Recognition of the response regulator MprA by a nanobody

A protein surface that mixes charged and greasy side chains poses a double problem: a binder must cover the nonpolar patches without stranding the charges beside them. The response regulator MprA from Pirellulaceae presents such a site, spread over helices, strands and loops. The binder here is a nanobody of 119 residues. All structures and binding outcomes are computed, and no binder has been made or tested.

Target sequence: MNTILLIDDDELDQYLCSRVFKRSGLSLNLLTASDGVEALELLSDTERCPDLILLDINMPRMNGLEFLTEFSKFEHRDLPVIVMLTSSDQRSDREAAMKHPAVKDYFLKPLCKEMIEKLVSLVQAAKADVEAKEQE

Starting nanobody: QVKLQESGGGLVQPGESLTLSCAVSVRVSDAAPIGWYRQAPGKQREMVASIFSSGRLLYLDSVKGRFTVSRDNTKNTVKLQMNSLKPEDTAIYYCNAEFRRRGILDEYWGQGTQVTVSS

A model of the two together, with the target as the first chain:
């Protein structure tokens, strides 16, 4: 797990996430976007494809569920992994997000160390699937 | 090349006040966030106070009501007013700023200034 895109409009939540990743001791690149529109722009301009997207739902201009709809239009294999990181505990939001195949889990804020371990495992599993598909 | 330079540290008695200042070599309003960390001997560095680009403030619980962080965009400085100082506040205080360009976060630290509150 080398590159993470955090999509969240709240600068305090972005800061707290950044600090949890720094304390984890993992060597990784953290990219941030404040809404779905900025996130799509970062994703379109890249030699830097993220391994993982952490996605909030409640954002201006393009919310997290709208981002998932737009992102689904792009061809991708098993990367990036998308994990929701949001304050929304509504069942309808969880169901809508989890319908997208790239979305692998749904976390409630705040980010904690146990969640980082699960994120590492999800990315590693997806990388293994990409390697297996090289036979096709 | 972002440079941060702290000043205003020193030795004081319990209950006294100090004002720390951080001079920033670029527009301080471009930092998100900018603020202060401290590190006592043998302890981990901890956030003391931060200002976000929106003007939102964040404080360490143990300093709330005693410390005030402020930003002067004209002078390109960040200040920490420390009132009712306690021996537990003894530490090296660091200015810290984060700048974001095209999603990438760059973090900068000052050299630190010593604050000593006699016991």
């Amino acid at each position: 797990m080398n590159t993470i895109l955090l999509i969240d409009d709240d600068e305090l939540d972005q800061y707290l996430c950044s600090r949890v990743f720094k304390r984890s001791g993992l060597s990784l690149n953290l990219l941030t976007a404040s809404d779905g529109v900025e996130a799509l722009e970062l994703l379109s301009d890249t030699e830097r494809c993220p391994d993982l997207i952490l996605l909030d739902i409640n954002m201006p201009r393009m919310n997290g569920l709208e981002f998932l709809t737009e992102f689904s239009k792009f061809e991708h294999r098993d990367l990036p992994v998308i994990v929701m990181l949001t304050s929304s505990d509504q069942r309808s939001d969880r169901e809508a997000a989890m319908k997208h195949p790239a979305v692998k889990d749904y976390f409630l804020k705040p980010l904690c160390k146990e969640m980082i371990e699960k994120l590492v495992s999800l990315v590693q599993a997806a990388k293994a699937d990409v390697e297996a598909k090289e036979q096709e | 090349q972002v440079k941060l330079q702290e000043s205003g540290g020193g030795l004081v008695q319990p209950g006294e006040s100090l004002t720390l200042s951080c001079a920033v070599s670029v527009r301080v309003s471009d930092a998100a966030p900018i603020g202060w960390y401290r590190q006592a001997p043998g302890k981990q560095r901890e956030m003391v106070a931060s200002i976000f680009s929106s003007g939102r403030l964040l404080y360490l619980d143990s300093v709330k009501g005693r410390f005030t962080v402020s930003r002067d965009n004209t002078k390109n400085t960040v200040k920490l007013q420390m009132n009712s100082l306690k021996p537990e506040d003894t530490a090296i205080y660091y200015c810290n700023a984060e700048f974001r360009r095209r999603g990438i976060l760059d973090e900068y630290w000052g050299q630190g200034t010593q604050v000593t509150v006699s016991s």

Numbering runs sequentially along each chain, without an antibody scheme. At the start, binder P33, F52 and L58 gather around target Y15, and the latter two also cover target L12. The binder's CDR2 loop meets the target's acidic D10 and E11, while binder E98 and E107 pair with target R19 and K22. CDR3 runs alongside the strand bearing target T32. Each design is made from the running best and compared with it.

Should G103->H be made in CDR3, recognition of the target is predicted to continue essentially unaltered. Histidine keeps glycine's backbone hydrogen bond with target T32, adds a hydrogen bond to target E38 and rests against target L42, while binder S54 loses its backbone bond to target E11. There is room for a side chain, but no evident profit, and glycine stays.

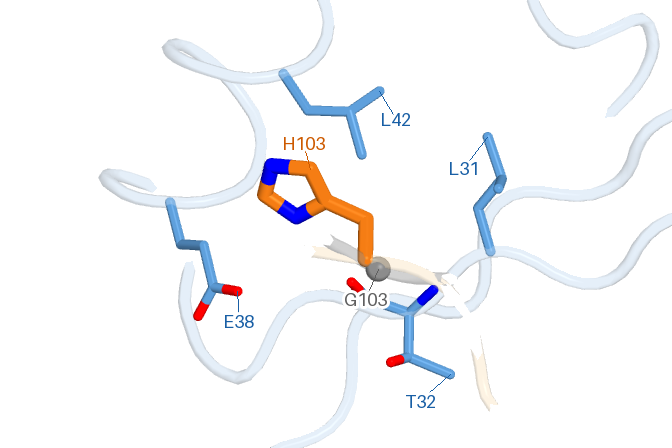
G103->H near target T32, E38 and L42, with the old side chain gray, the new one orange and target residues blue. The close-ups each come from a single predicted structure, whose polar contacts are dashed; only those that persist from model to model count as bonds in the text.

Once the G103->P variant is considered, binding is expected to decrease relative to the running best. No reliable pose emerges. Proline lacks an amide hydrogen and restricts the backbone, either of which could upset the pairing with target T32. It is set aside.

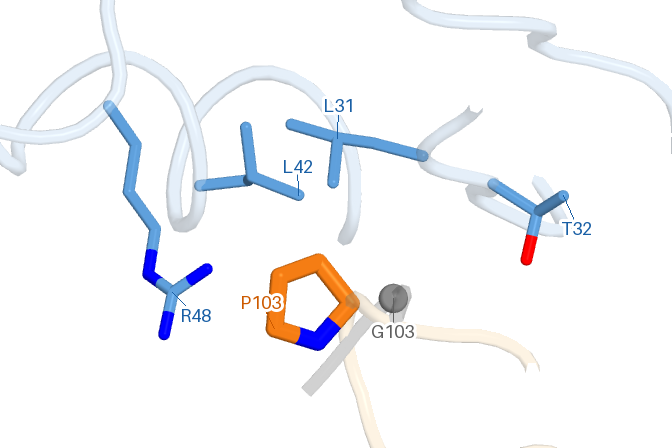
G103->P beside target L31, T32, L42 and R48.

With A32->S in CDR1, predicted binding improves. Alanine has no lasting contact, whereas serine hydrogen-bonds to target E11, although binder S53 and S54 give up their backbone bonds to that residue. A small hydroxyl donor seems well suited to the carboxylate. This design becomes the running best.

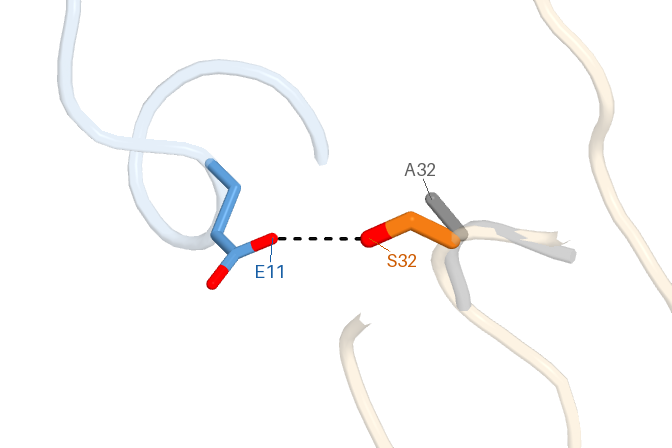
A32->S beside target E11.

If L58->R is applied to CDR2, modelled binding goes down sharply. Leucine lies against target L12 and Y15, and with arginine the complex cannot be placed with confidence. A long, charged side chain probably fits this nonpolar patch poorly, so leucine remains.

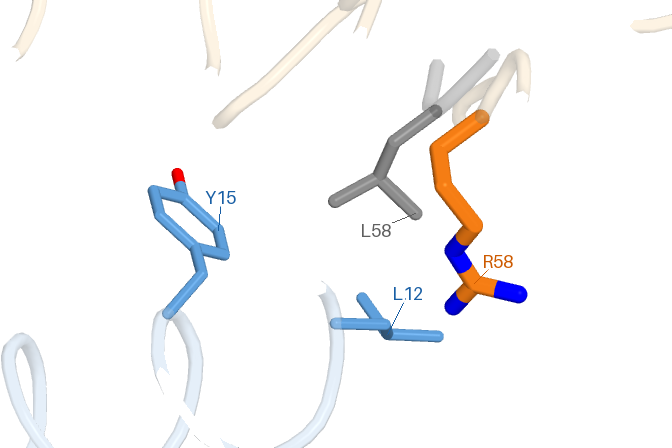
L58->R with target L12 and Y15.

Should G103->F + L105->Y be made in CDR3, recognition is predicted to improve. Phenylalanine preserves the backbone bond with target T32 and leans on target E38 and L42. Tyrosine covers T32 as leucine does and adds a hydrogen bond to target Q14, while binder L58 slips off target L12. Either ring could account for the gain, and both are carried forward.

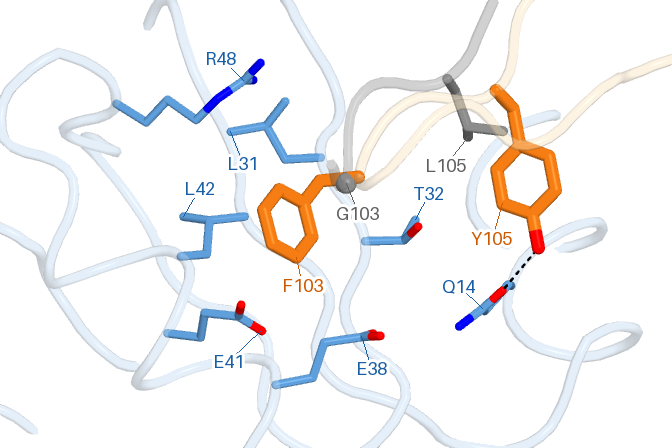
G103->F + L105->Y among target Q14, T32, E38 and L42.

Once the F52->N variant is considered, binding is expected to fall far below the running best. This CDR2 phenylalanine spans target E11, L12 and Y15, and the asparagine variant yields no trustworthy pose. A small polar amide presumably cannot replace so broad a nonpolar surface. Phenylalanine is kept.

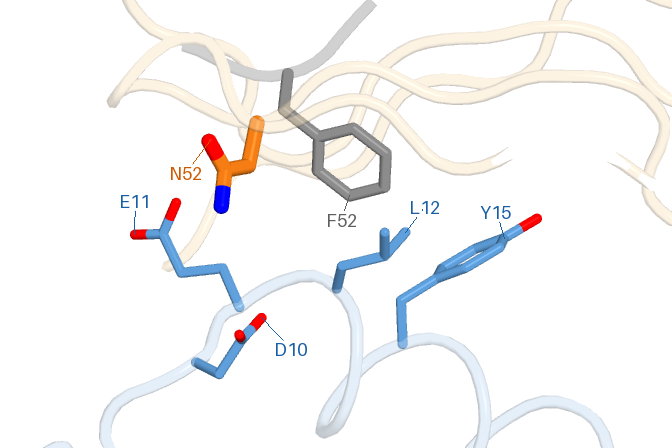
F52->N facing target E11, L12 and Y15.

With S54->D in CDR2, predicted binding improves. Serine hydrogen-bonds to target E11 in the running best, whereas aspartate only grazes it. The contacts do not explain the gain, since a bond disappears and one acid is placed near another. The substitution is adopted.

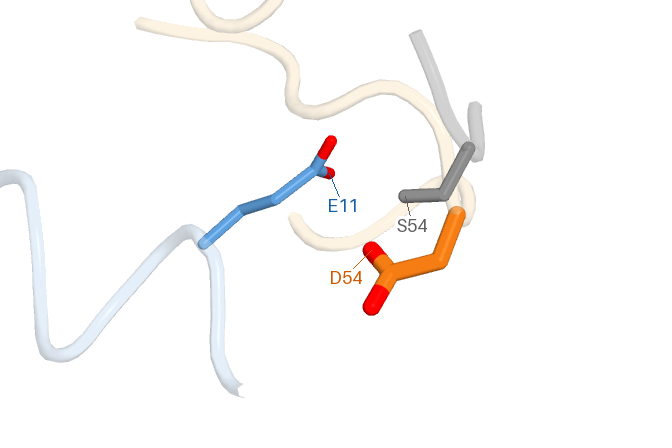
S54->D near target E11.

If F103->G + I104->V is applied to CDR3, modelled binding goes down. Glycine retains the backbone bonding to target T32 but gives up the ring's contact with target E38, L42 and R48. Valine, like isoleucine, only brushes target L30 and L31. Binder L58 also leaves target Y15, and binder R100 loses a bond to target S34. Reduced packing may be responsible, though the two substitutions cannot be separated. Neither is kept.

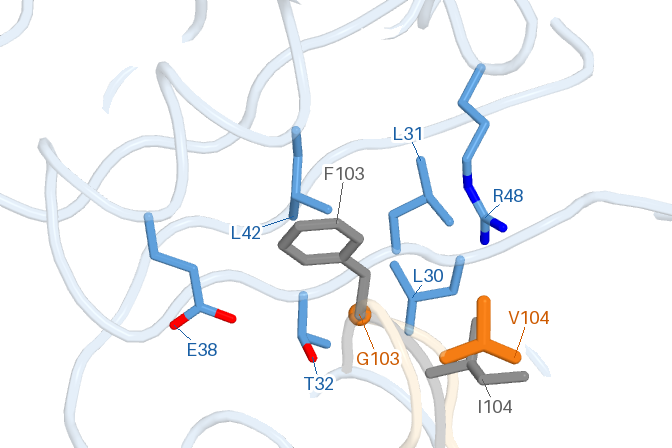
F103->G + I104->V with target L30, L31, T32, E38, L42 and R48.

Should E98->I + F103->G be made in CDR3, recognition is predicted to improve. Isoleucine forfeits glutamate's salt bridge with target R19 and makes no persistent contact, and glycine again sheds the ring's packing. Meanwhile binder R100 moves from target T32 to lie against target E11 and hydrogen-bond to target Q14, and binder I104 settles on target R48. This rearrangement may outweigh the losses, but neither substitution can be credited alone. The pair enters the running best.

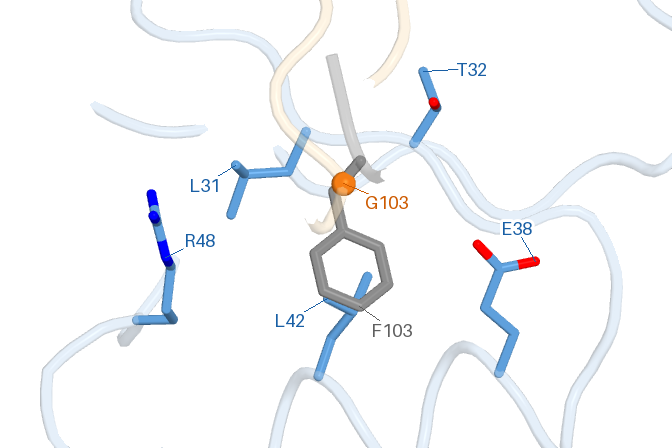
The F103->G substitution with target T32, E38, L42 and R48.

Once the P33->M variant is considered, binding is expected to decrease. In this CDR1 position, methionine touches target Y15 just as proline does, but binder R56 leaves target L12 and binder R100 leaves target E11 and Q14. Proline's rigidity may help to position the surrounding loops, and it is retained.

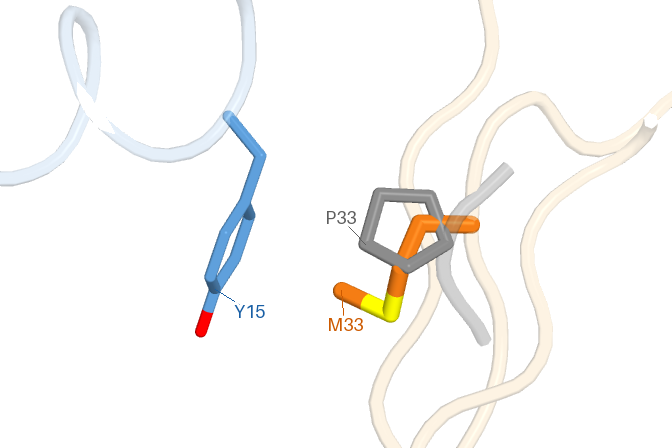
P33->M against target Y15.

With R100->Y in CDR3, predicted binding weakens greatly. Tyrosine lies on target T32, abandoning arginine's contacts with target E11 and Q14. Binder D54 now sits close to the like charge of E11, and binder I104 loses target L31. A flexible cation seems the better partner for this acidic region, so arginine stays.

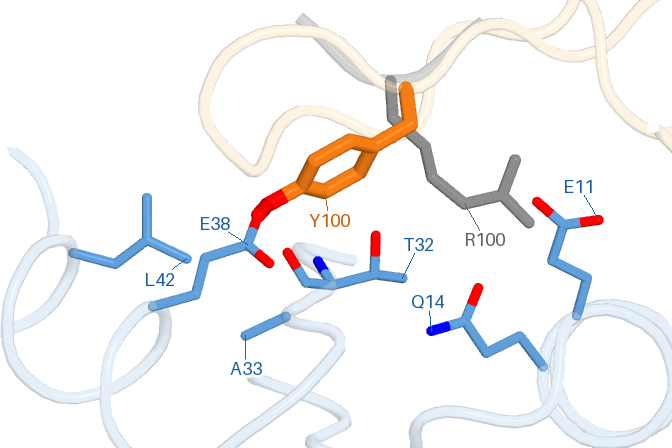
R100->Y with target E11, Q14 and T32.

If S32->Q + Y105->S is applied, modelled binding goes down steeply. In CDR1, glutamine touches target E11 without serine's hydrogen bond. In CDR3, tyrosine has by now come to cover target S18, L30 and T32, bonding to S18 and, through its backbone, to L30. Serine at 105 keeps only a faint touch on T32. Both losses plausibly matter, and the pair is dropped.

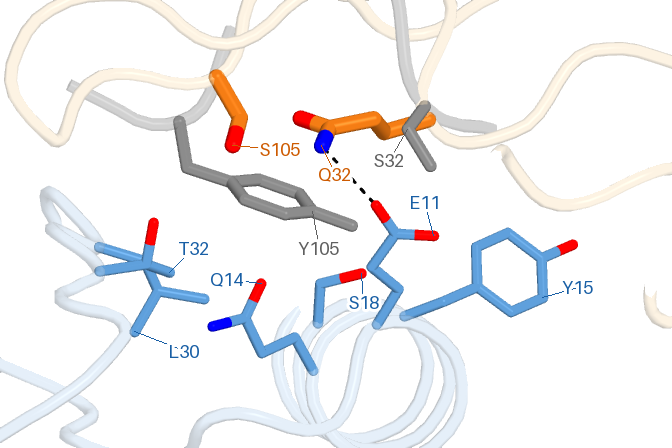
S32->Q + Y105->S with target E11, S18, L30 and T32.

Should S32->R be made, recognition is predicted to deteriorate severely. Despite its complementary charge, arginine merely presses against target E11, with no salt bridge to replace serine's hydrogen bond. Binder R100 loses target E11 and Q14, and binder D54 approaches E11. Fit appears to matter more than charge here, and serine remains.

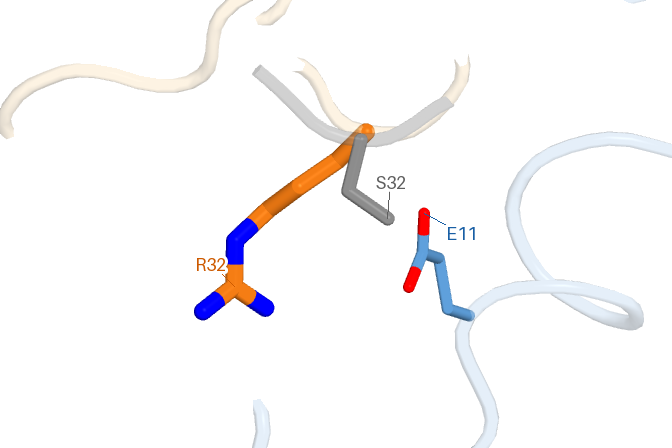
S32->R beside target E11.

Once the S32->I variant is considered, binding is expected to decrease. Isoleucine contacts target E11 but has no side-chain donor for it. Binder R100 again loses its partners, and binder Y105 loses its bond to target S18. Every larger residue tried at binder position 32 accompanies this disturbance of R100, which suggests crowding. Serine is kept.

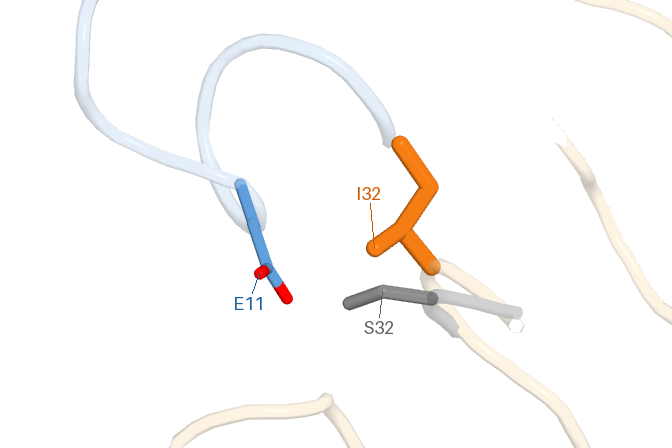
S32->I beside target E11.

With G103->W, predicted binding weakens. Tryptophan maintains the backbone bond with target T32 and spreads over target E38, E41, L42 and R48, but binder I104 comes away from target L31. As with histidine, added contact brings no gain, perhaps because it is offset elsewhere. Glycine stays.

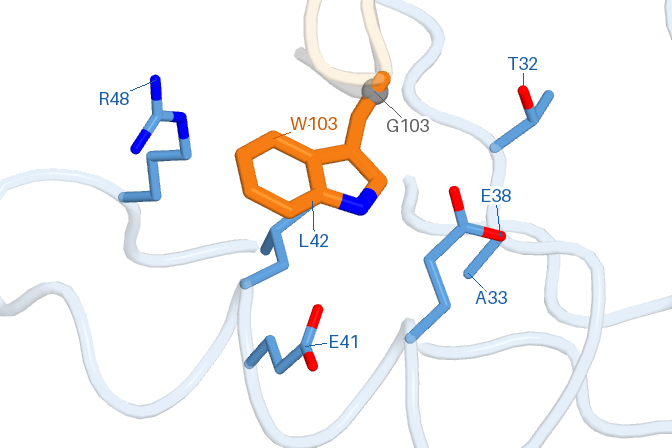
G103->W with target T32, E38, E41, L42 and R48.

If P33->T + S53->T is applied, modelled binding goes down sharply. Threonine 33 still touches target Y15, and threonine 53 in CDR2 keeps serine's hydrogen bond to target E11 while adding a backbone bond and packing. However, binder S32 and R100 lose their contacts with E11, and binder R56 leaves target L12. Loss of proline or crowding around E11 could be responsible, and neither substitution is adopted.

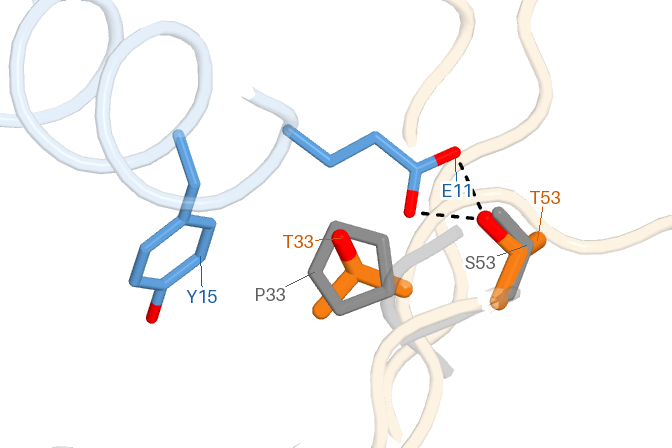
P33->T + S53->T with target E11 and Y15.

Should L58->I be made, recognition is predicted to continue at about the same level. Isoleucine makes lighter contact with target L12 than leucine does, yet preserves the nonpolar character that arginine removes. Leucine is retained.

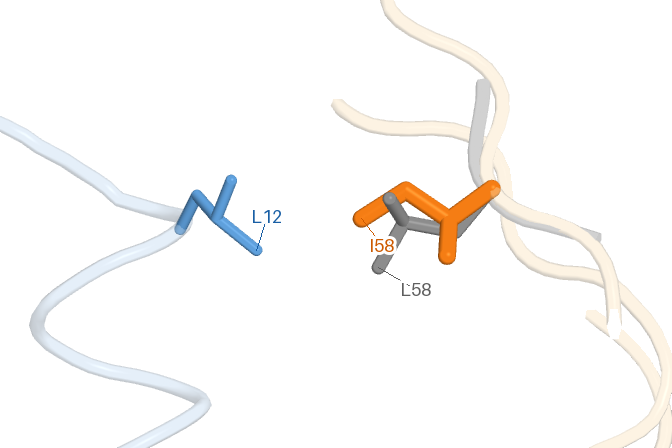
L58->I near target L12.

The best design overall carries A32->S + S54->D + E98->I + L105->Y, with position 103 back at glycine. It is predicted to bind far better than the starting nanobody, through a confidently modelled interface.

Final nanobody: QVKLQESGGGLVQPGESLTLSCAVSVRVSDASPIGWYRQAPGKQREMVASIFSDGRLLYLDSVKGRFTVSRDNTKNTVKLQMNSLKPEDTAIYYCNAIFRRRGIYDEYWGQGTQVTVSS

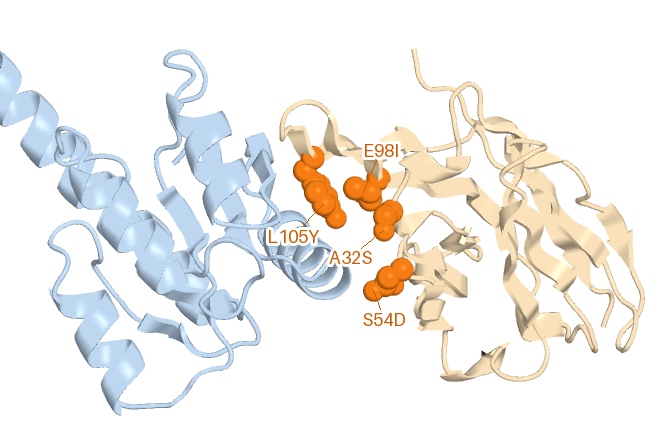
The final complex, with the target pale blue, the binder pale orange and side chains that differ from the start as orange spheres.

The predictions favor a binder that covers target L12 and Y15 with an aromatic ring at 52, proline at 33 and leucine or isoleucine at 58. Around target E11 they favor small hydroxyl donors at binder 32 and 53, with arginine at 100 reaching target Q14. Aspartate at 54 is also preferred, for reasons the contacts leave open. Along the target strand they favor backbone pairing from binder 103, where glycine suffices, and tyrosine at 105 over target S18, L30 and T32.

Binder Y37 and E107 engage target R19, and binder R56 pairs with target D10, although these positions are never varied. The salt bridge from binder 98 appears dispensable. The predictions disfavor bulk at 32, replacement of P33 or R100, asparagine at 52, arginine at 58, and proline or tryptophan at 103. Added contacts, they suggest, are worth little when they displace those already in place.